Q: The target is a plasmid stabilization system protein from Shewanella, or possibly one domain of it.

Target sequence: MSVVKLEYTKTFEDTVNSAISHYSQWNEEIAVIERIEAVIDAFEVSVMQNPLSHSLCQELVELGVTQVRHAIKEDFRILYEVSYVSGEVLITVLLFLSQRQSIQNQLINHCLVYK

Starting antibody Fv, with heavy (H:) and light (L:) chains each numbered sequentially: VH: EVQLQQSGPELVQPGASVKISCKTSGYRSFLKVIHWVKQSHGKSLEWIGGIGKQKGLASYKQSFKDKATLTVDKSSSTAYMELNSLTSEDSAVYYCATIAPKYWGQGTLVTVSA VL: DILLTQSPAILSVSPGERVSFSCRASQSVGDYLHWFQQRINGSPRLLIEYGSKLKSGIPSRFSGSGSGTDFTLTINSVESEDIADYYCQQNLRDVRTFGSGTKLEIK

The predicted pose of the binder on its target:
């Protein structure tokens, strides 16, 4: 089987931290962090088994970006892409969003040029 | 892999305080909730409380609210538990653990001399 | 607090036998129940998360089942290295609780 590796971008970390800060206004910080960690853990399990198991992010396809996939779990979505480097599969995890957040606004807010 | 390294064993007198450290390392270090668990000799595991790295806010089991104080030092990725007013009932191994306690420290033996 | 009741307190079996560990919650925890192994002088080790998900690196002879209030950990064919205490733990609520444990002994 091919080696599958995960990398988390700084932008992903920032969006996770933003989500933690946002939901901690109404919830215990520990509960928020653990819920988000559980979502990320479930994502990792699924993509480590099959990197292509989640569909392309249609909102980004409509903007001409055709390599970004999204995993939807509970009220969150995780945007990522799959690349192939030296015979390995690399998963680059780009954004952590609530389902209420606009993907376009989040790209602007975080000044994303992830390449 | 997340790794947790705890401070060494402590021998203390009744009425004293002890502060145990737990240093974390590994990927996703930005997501750290540190849980503390007590295990008295021959007994089950008992959750004491947990603390989040972001705001340093702690949550405690009610029976430990006046016994334990949880803190974090973000810059060193180290969490601390201080136990006060020690009695023989506080003699135990104390563990730190992360994330739905998926990863555990090696344990810190605290012995309160009679 | 959600009480977790484990039974029996001690299981004594021969190598190769199938064993099951029971954990009952005082109220539903959905599938937020996890199983740990603790060998003598060791730290707890996660075996099963979310009722039935085998953690990577754990031998396939371990399995978990159940949801809500009744959960079971099973070792299909017990090996001598499985001598340990086994605990269930719930994290549905902020206050985590552990079961009292089941000691596995090999005859």
């Amino acid at each position: 089987m091919s080696v599958v590796k995960l990398e988390y971008t700084k932008t992903f970390e920032d969006t996770v931290n933003s989500a933690i800060s946002h939901y901690s206004q109404w919830n215990e910080e520990i509960a928020v962090i653990e819920r988000i960690e559980a979502v990320i853990d479930a994502f990792e399990v699924s993509v480590m088994q099959n990197p292509l198991s989640h569909s392309l992010c249609q909102e980004l396809v409509e903007l001409g970006v055709t390599q970004v996939r999204h995993a939807i779990k509970e009220d969150f979505r995780i945007l990522y892409e799959v690349s192939y480097v030296s015979g390995e599969v690399l998963i680059t995890v780009l954004l952590f969003l609530s389902q209420r957040q606009s993907i376009q606004n989040q790209l602007i807010n975080h000044c994303l040029v992830y390449k | 892999e997340v790794q947790l390294q705890q401070s060494g064993p402590e021998l203390v007198q009744p009425g004293a305080s002890v502060k145990i450290s737990c240093k974390t390392s590994g990927y996703r270090s930005f997501l750290k909730v540190i849980h503390w668990v007590k295990q008295s000799h021959g007994k089950s595991l008992e959750w004491i409380g947990g603390i989040g790295k972001q705001k340093g806010l702690a949550s405690y089991k009610q029976s430990f609210k006046d016994k334990a104080t949880l803190t974090v030092d973000k810059s060193s990725s180290t969490a601390y538990m201080e136990l006060n007013s020690l009695t023989s009932e506080d003699s135990a191994v104390y563990y730190c653990a992360t994330i739905a306690p998926k990863y555990w420290g090696q344990g810190t033996l605290v012995t309160v001399s009679a | 607090d959600i009480l977790l009741t484990q039974s029996p307190a001690i299981l004594s079996v021969s190598p190769g036998e199938r064993v099951s560990f029971s954990c009952r919650a005082s109220q539903s925890v959905g599938d937020y129940l996890h199983w740990f192994q603790q060998r003598i002088n060791g730290s707890p080790r996660l075996l099963i998360e979310y009722g039935s998900k085998l953690k990577s690196g754990i031998p396939s002879r371990f399995s978990g089942s159940g949801s809500g209030t009744d959960f079971t950990l099973t070792i299909n064919s017990v090996e001598s290295e499985d001598i340990a205490d086994y605990y269930c733990q719930q994290n549905l609520r902020d206050v985590r609780t552990f079961g009292s444990g089941t000691k596995l002994e090999i005859k």

A: Every structure and outcome here is a computational prediction, and none comes from an assay.

Q: The first trial changes H:valine 33 to aspartate and H:isoleucine 99 to lysine. Is this a better binder than its parent, the starting design?

A: No, it is predicted to be poorer, so the parent stays. In the parent, H:Val33 rests against the target's Ile30 and Ile33, and H:Ile99 against its Glu37. The variant cannot be placed reliably on the target, so its contacts are unknown. Burying charge where hydrophobic side chains fit may be costly, but neither substitution can be singled out.

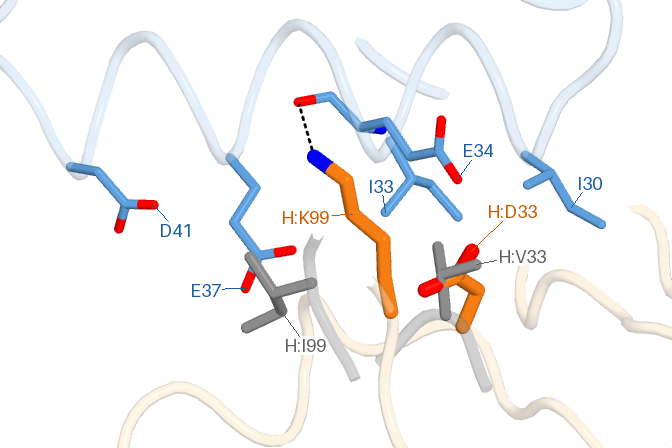
H:valine 33 to aspartate and H:isoleucine 99 to lysine, with old side chains gray, new ones orange, and target Ile30, Ile33, Glu34, Glu37 and Asp41 blue. Only one of the repeated predictions is pictured each time, with dashes for its possible hydrogen bonds; the discussion ignores those that don't recur across predictions.

Q: How does predicted affinity change with H:tyrosine 27 to tryptophan and L:tyrosine 50 to leucine?

A: It holds steady, and neither is kept. H:27 has no lasting target contact with either ring. L:Tyr50 only grazes the target's Ala38, whereas leucine lies against Ala42 and Val45. The pose shifts, adding contacts that include a salt bridge from L:Asp31 to the target's Lys73, but breaking the hydrogen bond from H:His35 to Glu34. Gains and losses may cancel.

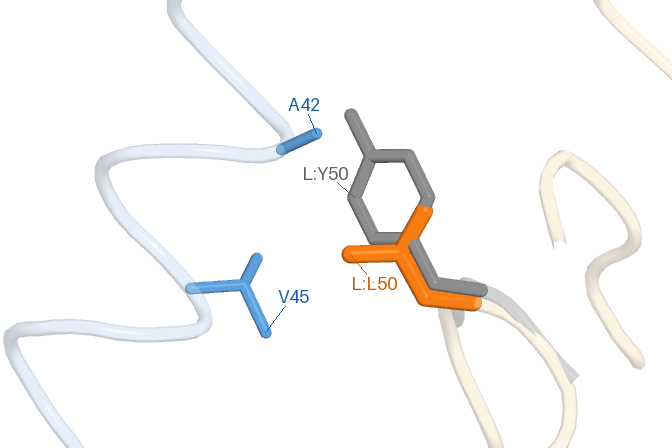
L:tyrosine 50 to leucine beside target Ala42 and Val45, with the old binder overlaid on the new pose.

Q: What would you expect from H:serine 29 to asparagine with H:glycine 52 to alanine?

A: Expect stronger binding, probably, and this becomes the parent. H:29 has no steady contact before or after. H:Gly52 skims the target's Glu29, Ile30 and Ile33, while alanine's methyl group settles against Ile33. H:Val33 trades the target's Ile30 for Glu37, including a backbone hydrogen bond, and H:Lys55 gains a salt bridge to Glu29. A snugger hydrophobic fit is plausible, though the substitutions share the credit.

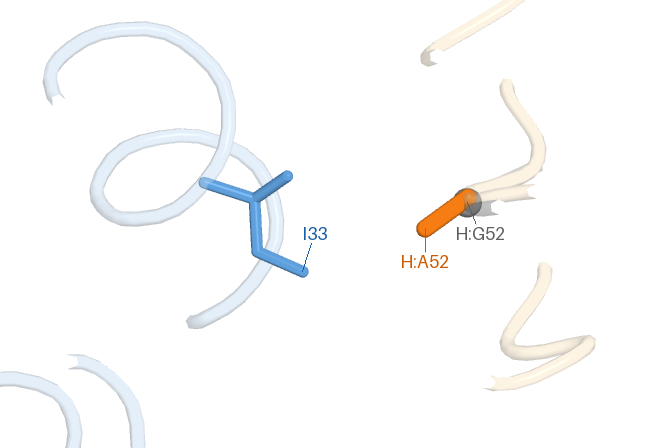
H:glycine 52 to alanine beside target Ile33, with the old binder overlaid on the new pose.

Q: I need a binder at least as good as this parent. Does H:arginine 28 to threonine with H:lysine 53 to glutamate clear that bar?

A: Yes, it is predicted to surpass the parent, and replaces it. The salt bridge from H:Arg28 to the target's Glu44 becomes a hydrogen bond from threonine, while H:53 stays out of steady contact. H:Leu31 gains the target's Ile20, H:Val33 regains Ile30, and H:Thr98 hydrogen-bonds to Glu37, although H:Phe30 leaves Tyr8 and Phe12. The shorter threonine may let the loop sit better, but its effect is not isolated. Even on this acidic surface, more positive charge need not be better.

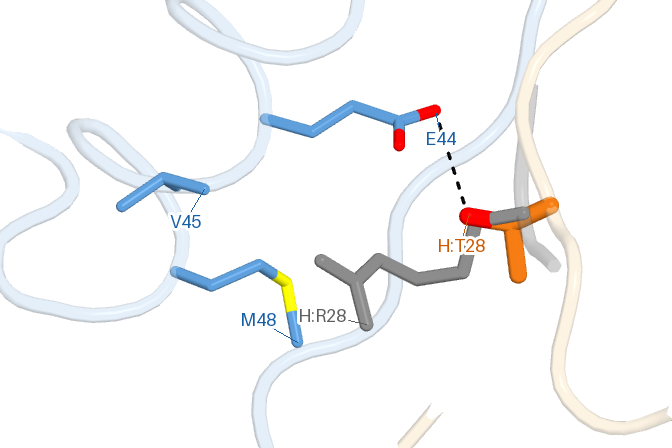
H:arginine 28 to threonine near target Glu44, Val45 and Met48.

Q: Does H:leucine 57 to isoleucine with L:aspartate 94 to asparagine do anything to binding?

A: Not really: the pair is predicted to be neutral and is dropped. Either side chain at H:57 covers the target's Glu29 and Ile30. L:Asp94 sits near the like-charged target Glu28, and asparagine turns that into a hydrogen bond. However, L:Lys53 now approaches the target's Lys73, which may offset the relief.

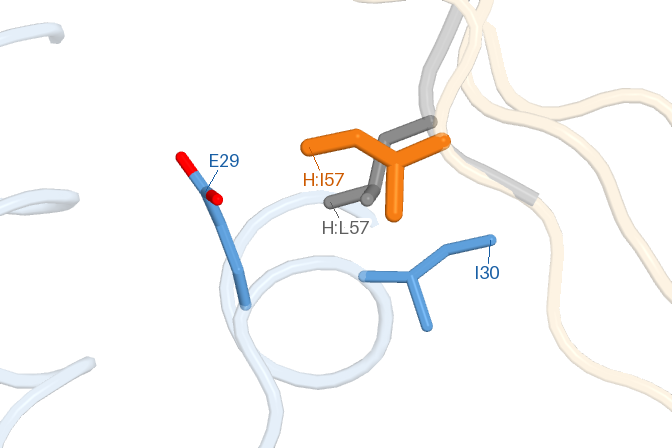
H:leucine 57 to isoleucine beside target Glu29 and Ile30.

Q: Before I order H:phenylalanine 30 to isoleucine, does it hurt binding?

A: No, it is predicted to help, and the variant becomes the parent. Phenylalanine touches the target's Glu13 and Val16; isoleucine keeps those and also reaches Tyr8 and Phe12. The compact, branched side chain seems to fit this largely hydrophobic patch better than a flat ring. That apparently outweighs losing the contacts of H:Val33 with the target's Ile33 and L:Tyr32 with its Arg35.

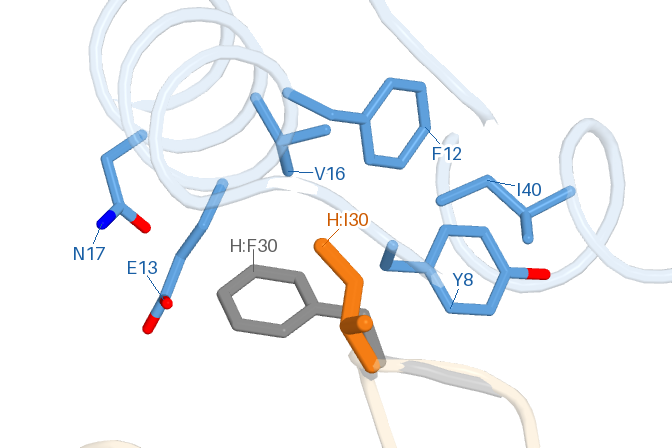
H:phenylalanine 30 to isoleucine among target Tyr8, Phe12, Glu13, Val16, Asn17 and Ile40.

Q: Is the version with H:lysine 32 to tyrosine and H:isoleucine 99 to valine a better binder than the parent?

A: No, it is predicted to be far poorer and is discarded. H:Lys32 just brushes the target's Glu37, while tyrosine presses against it. Valine at H:99 keeps Glu37 but loses Asp41, and H:Lys55 no longer lies against Glu29. Removing a positive charge near acidic residues could matter, but this trial cannot separate the substitutions.

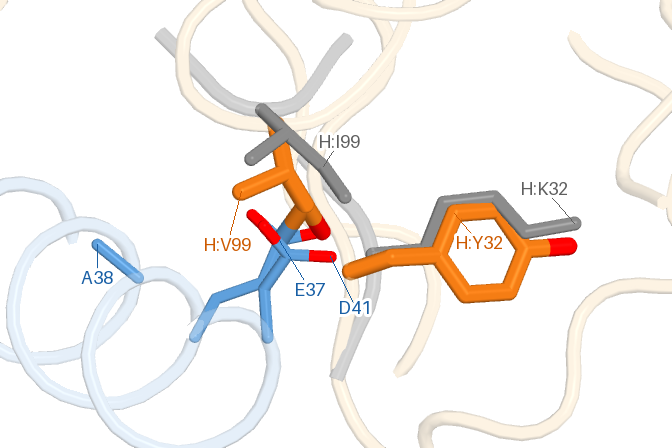
H:isoleucine 99 to valine and H:lysine 32 to tyrosine near target Glu37, Ala38 and Asp41.

Q: What happens to predicted affinity with H:glutamine 54 to threonine?

A: It holds steady, so the parent stays. Neither side chain at this CDR-H2 position engages the target consistently. Its neighbor H:Lys55 stops resting against the target's Glu29, at no evident cost.

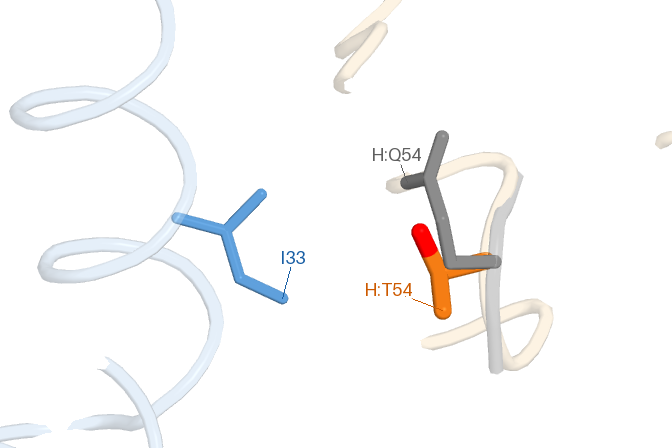
H:glutamine 54 to threonine near target Ile33.

Q: What would you expect from H:valine 33 to glutamate?

A: Expect weaker binding, likely, so it is not kept. Valine nestles against the target's Glu34 and Glu37, with its backbone hydrogen-bonded to Glu37. Glutamate only grazes the target's Ile33, and the pose shifts. H:Asn29 gains contact with Glu37 and H:Ala100 with Glu34, but H:Leu31 and H:Ala52 lose the target's Ile33. An acid probably fits badly between target glutamates, consistent with the earlier aspartate variant.

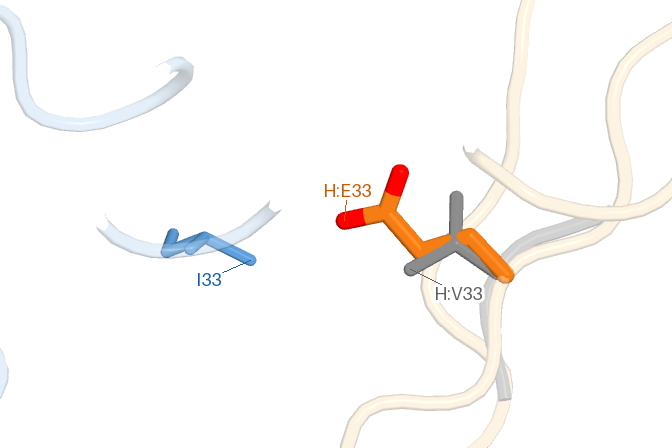
H:valine 33 to glutamate near target Ile33, with the old binder overlaid on the new pose.

Q: Does H:isoleucine 99 to valine, by itself, at least equal the parent?

A: Yes, it matches the parent in predicted binding, without replacing it. Here valine touches the target's Glu37 and Asp41 as isoleucine does, and H:Val33 regains the target's Ile33. This CDR-H3 position seems to accept either branched side chain, which points to H:Tyr32 as the problem in the earlier pair.

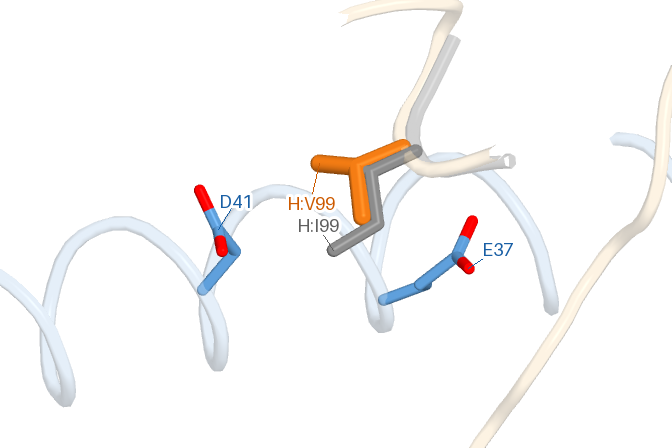
H:isoleucine 99 to valine beside target Glu37 and Asp41.

Q: Does combining H:glutamine 54 to threonine with H:isoleucine 99 to valine affect binding?

A: Not really: the prediction is neutral, as for each alone, and the parent stays. H:54 still lacks steady contact, and H:99 retains the target's Glu37 and Asp41. Hydrogen bonds appear from H:Tyr103 to Asp41 and from L:Ser56 to the target's Gln49, without a discernible benefit.

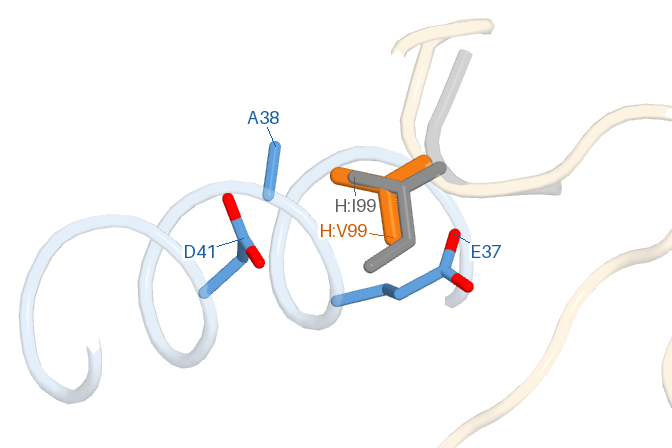
H:isoleucine 99 to valine near target Glu37, Ala38 and Asp41.

Q: Before I order H:threonine 28 to tyrosine with H:glycine 50 to alanine, do they hurt binding?

A: Yes, predicted binding suffers badly, and both are dropped. Threonine's hydrogen bond to the target's Glu44 disappears, and tyrosine finds no stable partner. H:Gly50 lightly touches the target's Ile30, alanine instead skims Glu34, and H:Val33 loses Glu34. The missing hydrogen bond, crowding at H:50, or both could be responsible.

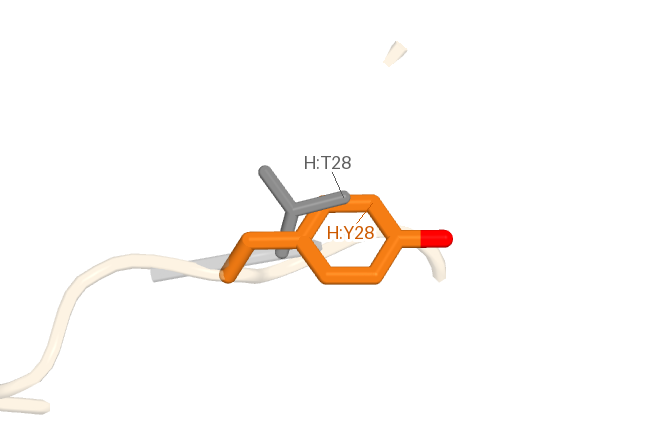
H:threonine 28 to tyrosine, with the old binder overlaid on the new pose and no target residue close enough to draw.

Q: Does H:alanine 100 to leucine make a better binder than the parent?

A: No, they are predicted to be on par, so alanine stays. Neither residue holds a contact with the target, so the added bulk seems to go unused. H:Val33 picks up the target's Ile33 and H:His35 its Glu34, while H:Lys55 loses its close fit against Glu29.

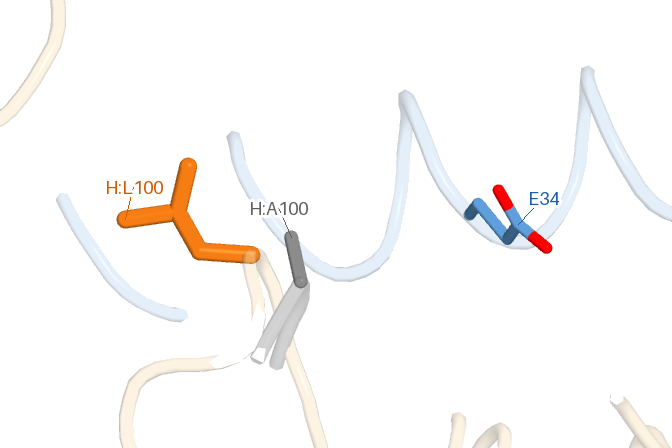
H:alanine 100 to leucine near target Glu34.

Q: Describe the change in predicted affinity from L:aspartate 31 to asparagine.

A: It holds steady, and the substitution is not kept. This CDR-L1 position has no persistent target contact with either residue, so its charge probably matters little. L:Asp94 comes to rest against the target's Glu28, to no apparent effect.

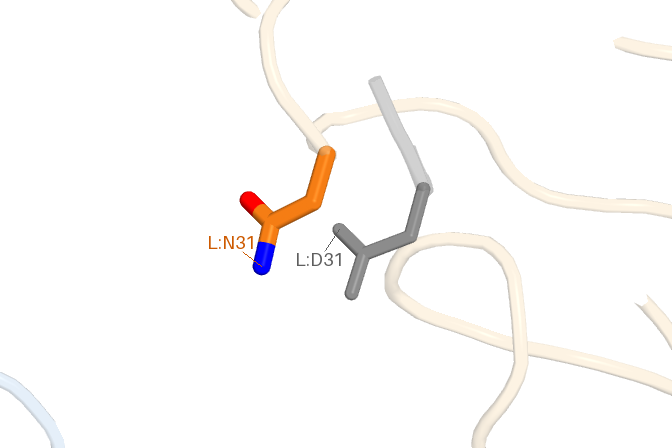
L:aspartate 31 to asparagine, with no target residue close enough to draw.

Q: What would you expect from H:asparagine 29 to histidine with H:glycine 50 to aspartate?

A: Expect much weaker binding, likely, so the parent stays. By now H:Asn29 is well engaged: it hydrogen-bonds to the backbone of the target's Glu37, touches Ile40, and bonds through its own backbone to Glu44. Histidine lies against Asp41 and Glu44, hydrogen-bonding only to the latter. At H:50, glycine's light touch on the target's Ile30 gives way to an aspartate pressed against the like-charged Glu34, which L:Asp94 also approaches. H:Val33 and H:Thr98 lose their hydrogen bonds to Glu37, and H:Leu31 loses the target's Ile33. Repulsion and disrupted bonding may both contribute.

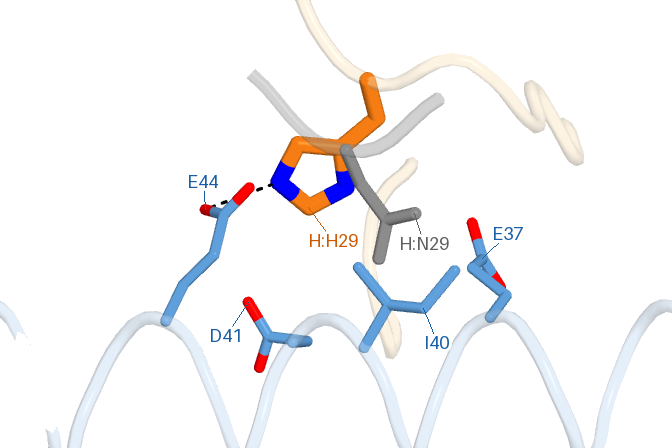
H:asparagine 29 to histidine near target Glu37, Ile40, Asp41 and Glu44.

Q: Does H:lysine 32 to tyrosine, by itself, give a binder at least as good as the parent?

A: No, it is predicted to fall far short and is dropped. Both side chains only brush the target's Glu37, but the pose shifts. H:Thr28 loses its hydrogen bond to Glu44, and H:Asn29 loses Ile40 and the Glu37 backbone. New contacts, including hydrogen bonds from H:Ser59 to Glu34 and L:Tyr50 to Asp41, do not compensate. Both H:Tyr32 variants fare badly, so lysine may support the loop's shape or complement the target's charge despite its slight contact.

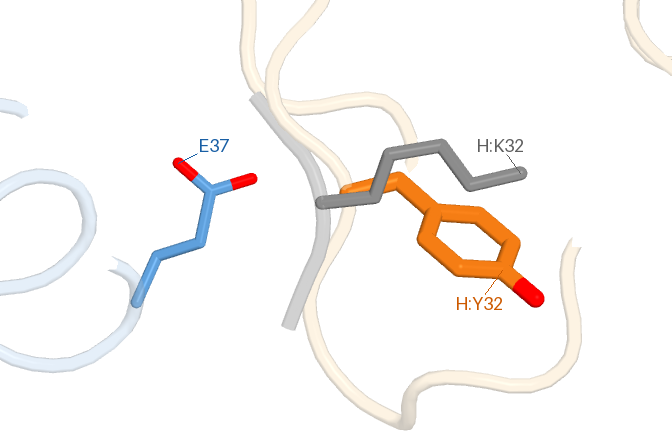
H:lysine 32 to tyrosine near target Glu37.

Q: Does H:serine 59 to tyrosine do anything to binding?

A: Yes, it is predicted to weaken it, and serine stays. Serine touches the target's Ile30; tyrosine keeps that and adds both close contact and a hydrogen bond with Glu34. Meanwhile H:Leu31 loses the target's Ile33. The ring may disturb the central fit, though the contacts alone do not clearly explain the decline.

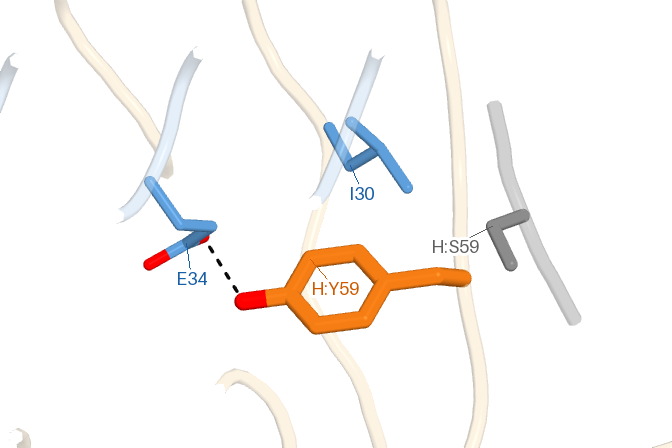
H:serine 59 to tyrosine beside target Ile30 and Glu34.

Q: Which design is best overall?

A: The current parent, which carries H:Thr28, H:Asn29, H:Ile30, H:Ala52 and H:Glu53. It is predicted to bind far better than the start, with a confidently modelled interface.

Final sequence: VH: EVQLQQSGPELVQPGASVKISCKTSGYTNILKVIHWVKQSHGKSLEWIGGIAEQKGLASYKQSFKDKATLTVDKSSSTAYMELNSLTSEDSAVYYCATIAPKYWGQGTLVTVSA VL: DILLTQSPAILSVSPGERVSFSCRASQSVGDYLHWFQQRINGSPRLLIEYGSKLKSGIPSRFSGSGSGTDFTLTINSVESEDIADYYCQQNLRDVRTFGSGTKLEIK

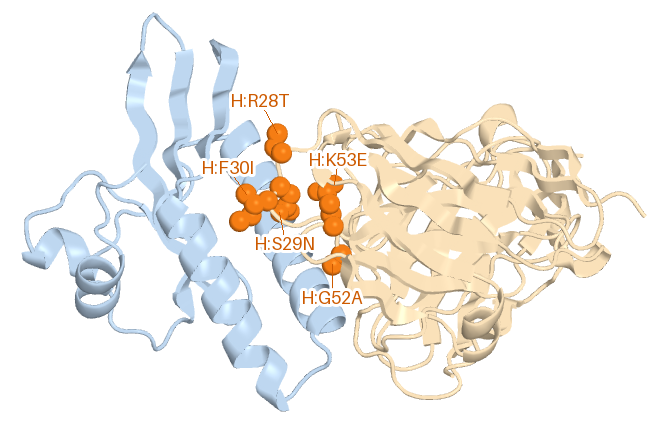
The final complex, with the target pale blue, the binder pale orange, and side chains that differ from the start as orange spheres.

Q: What does this target want from a binder?

A: The predictions favor a close fit against its helices, led by CDR-H1. Branched hydrophobic side chains suit H:30, against the target's Tyr8, Phe12 and Val16, and H:31, against Val16, Ile20, Ile33 and Ile36. Around the target's Ile30 and Ile33, they favor alanine at H:52, leucine or isoleucine at H:57, and a small serine at H:59.

Along the acidic helix face, the favored design places H:Val33 and isoleucine or valine at H:99 against Glu37. H:Thr28 and H:Asn29 hydrogen-bond to Glu44, while H:Tyr27, H:Asn29, H:Thr98 and the H:Val33 backbone bond to Glu37. Salt bridges join H:Lys55 to Glu29, H:Lys102 to Asp41 and L:Arg96 to Glu34, though none is probed by substitution.

The predictions argue against acids at H:33 and tyrosine at H:32 or H:59. Keeping H:Gly50, H:Thr28 and H:Asn29 also looks prudent, although the unfavorable substitutions there come only in pairs. Added contacts are not enough in themselves: the predictions favor those that leave CDR-H1 seated on the target.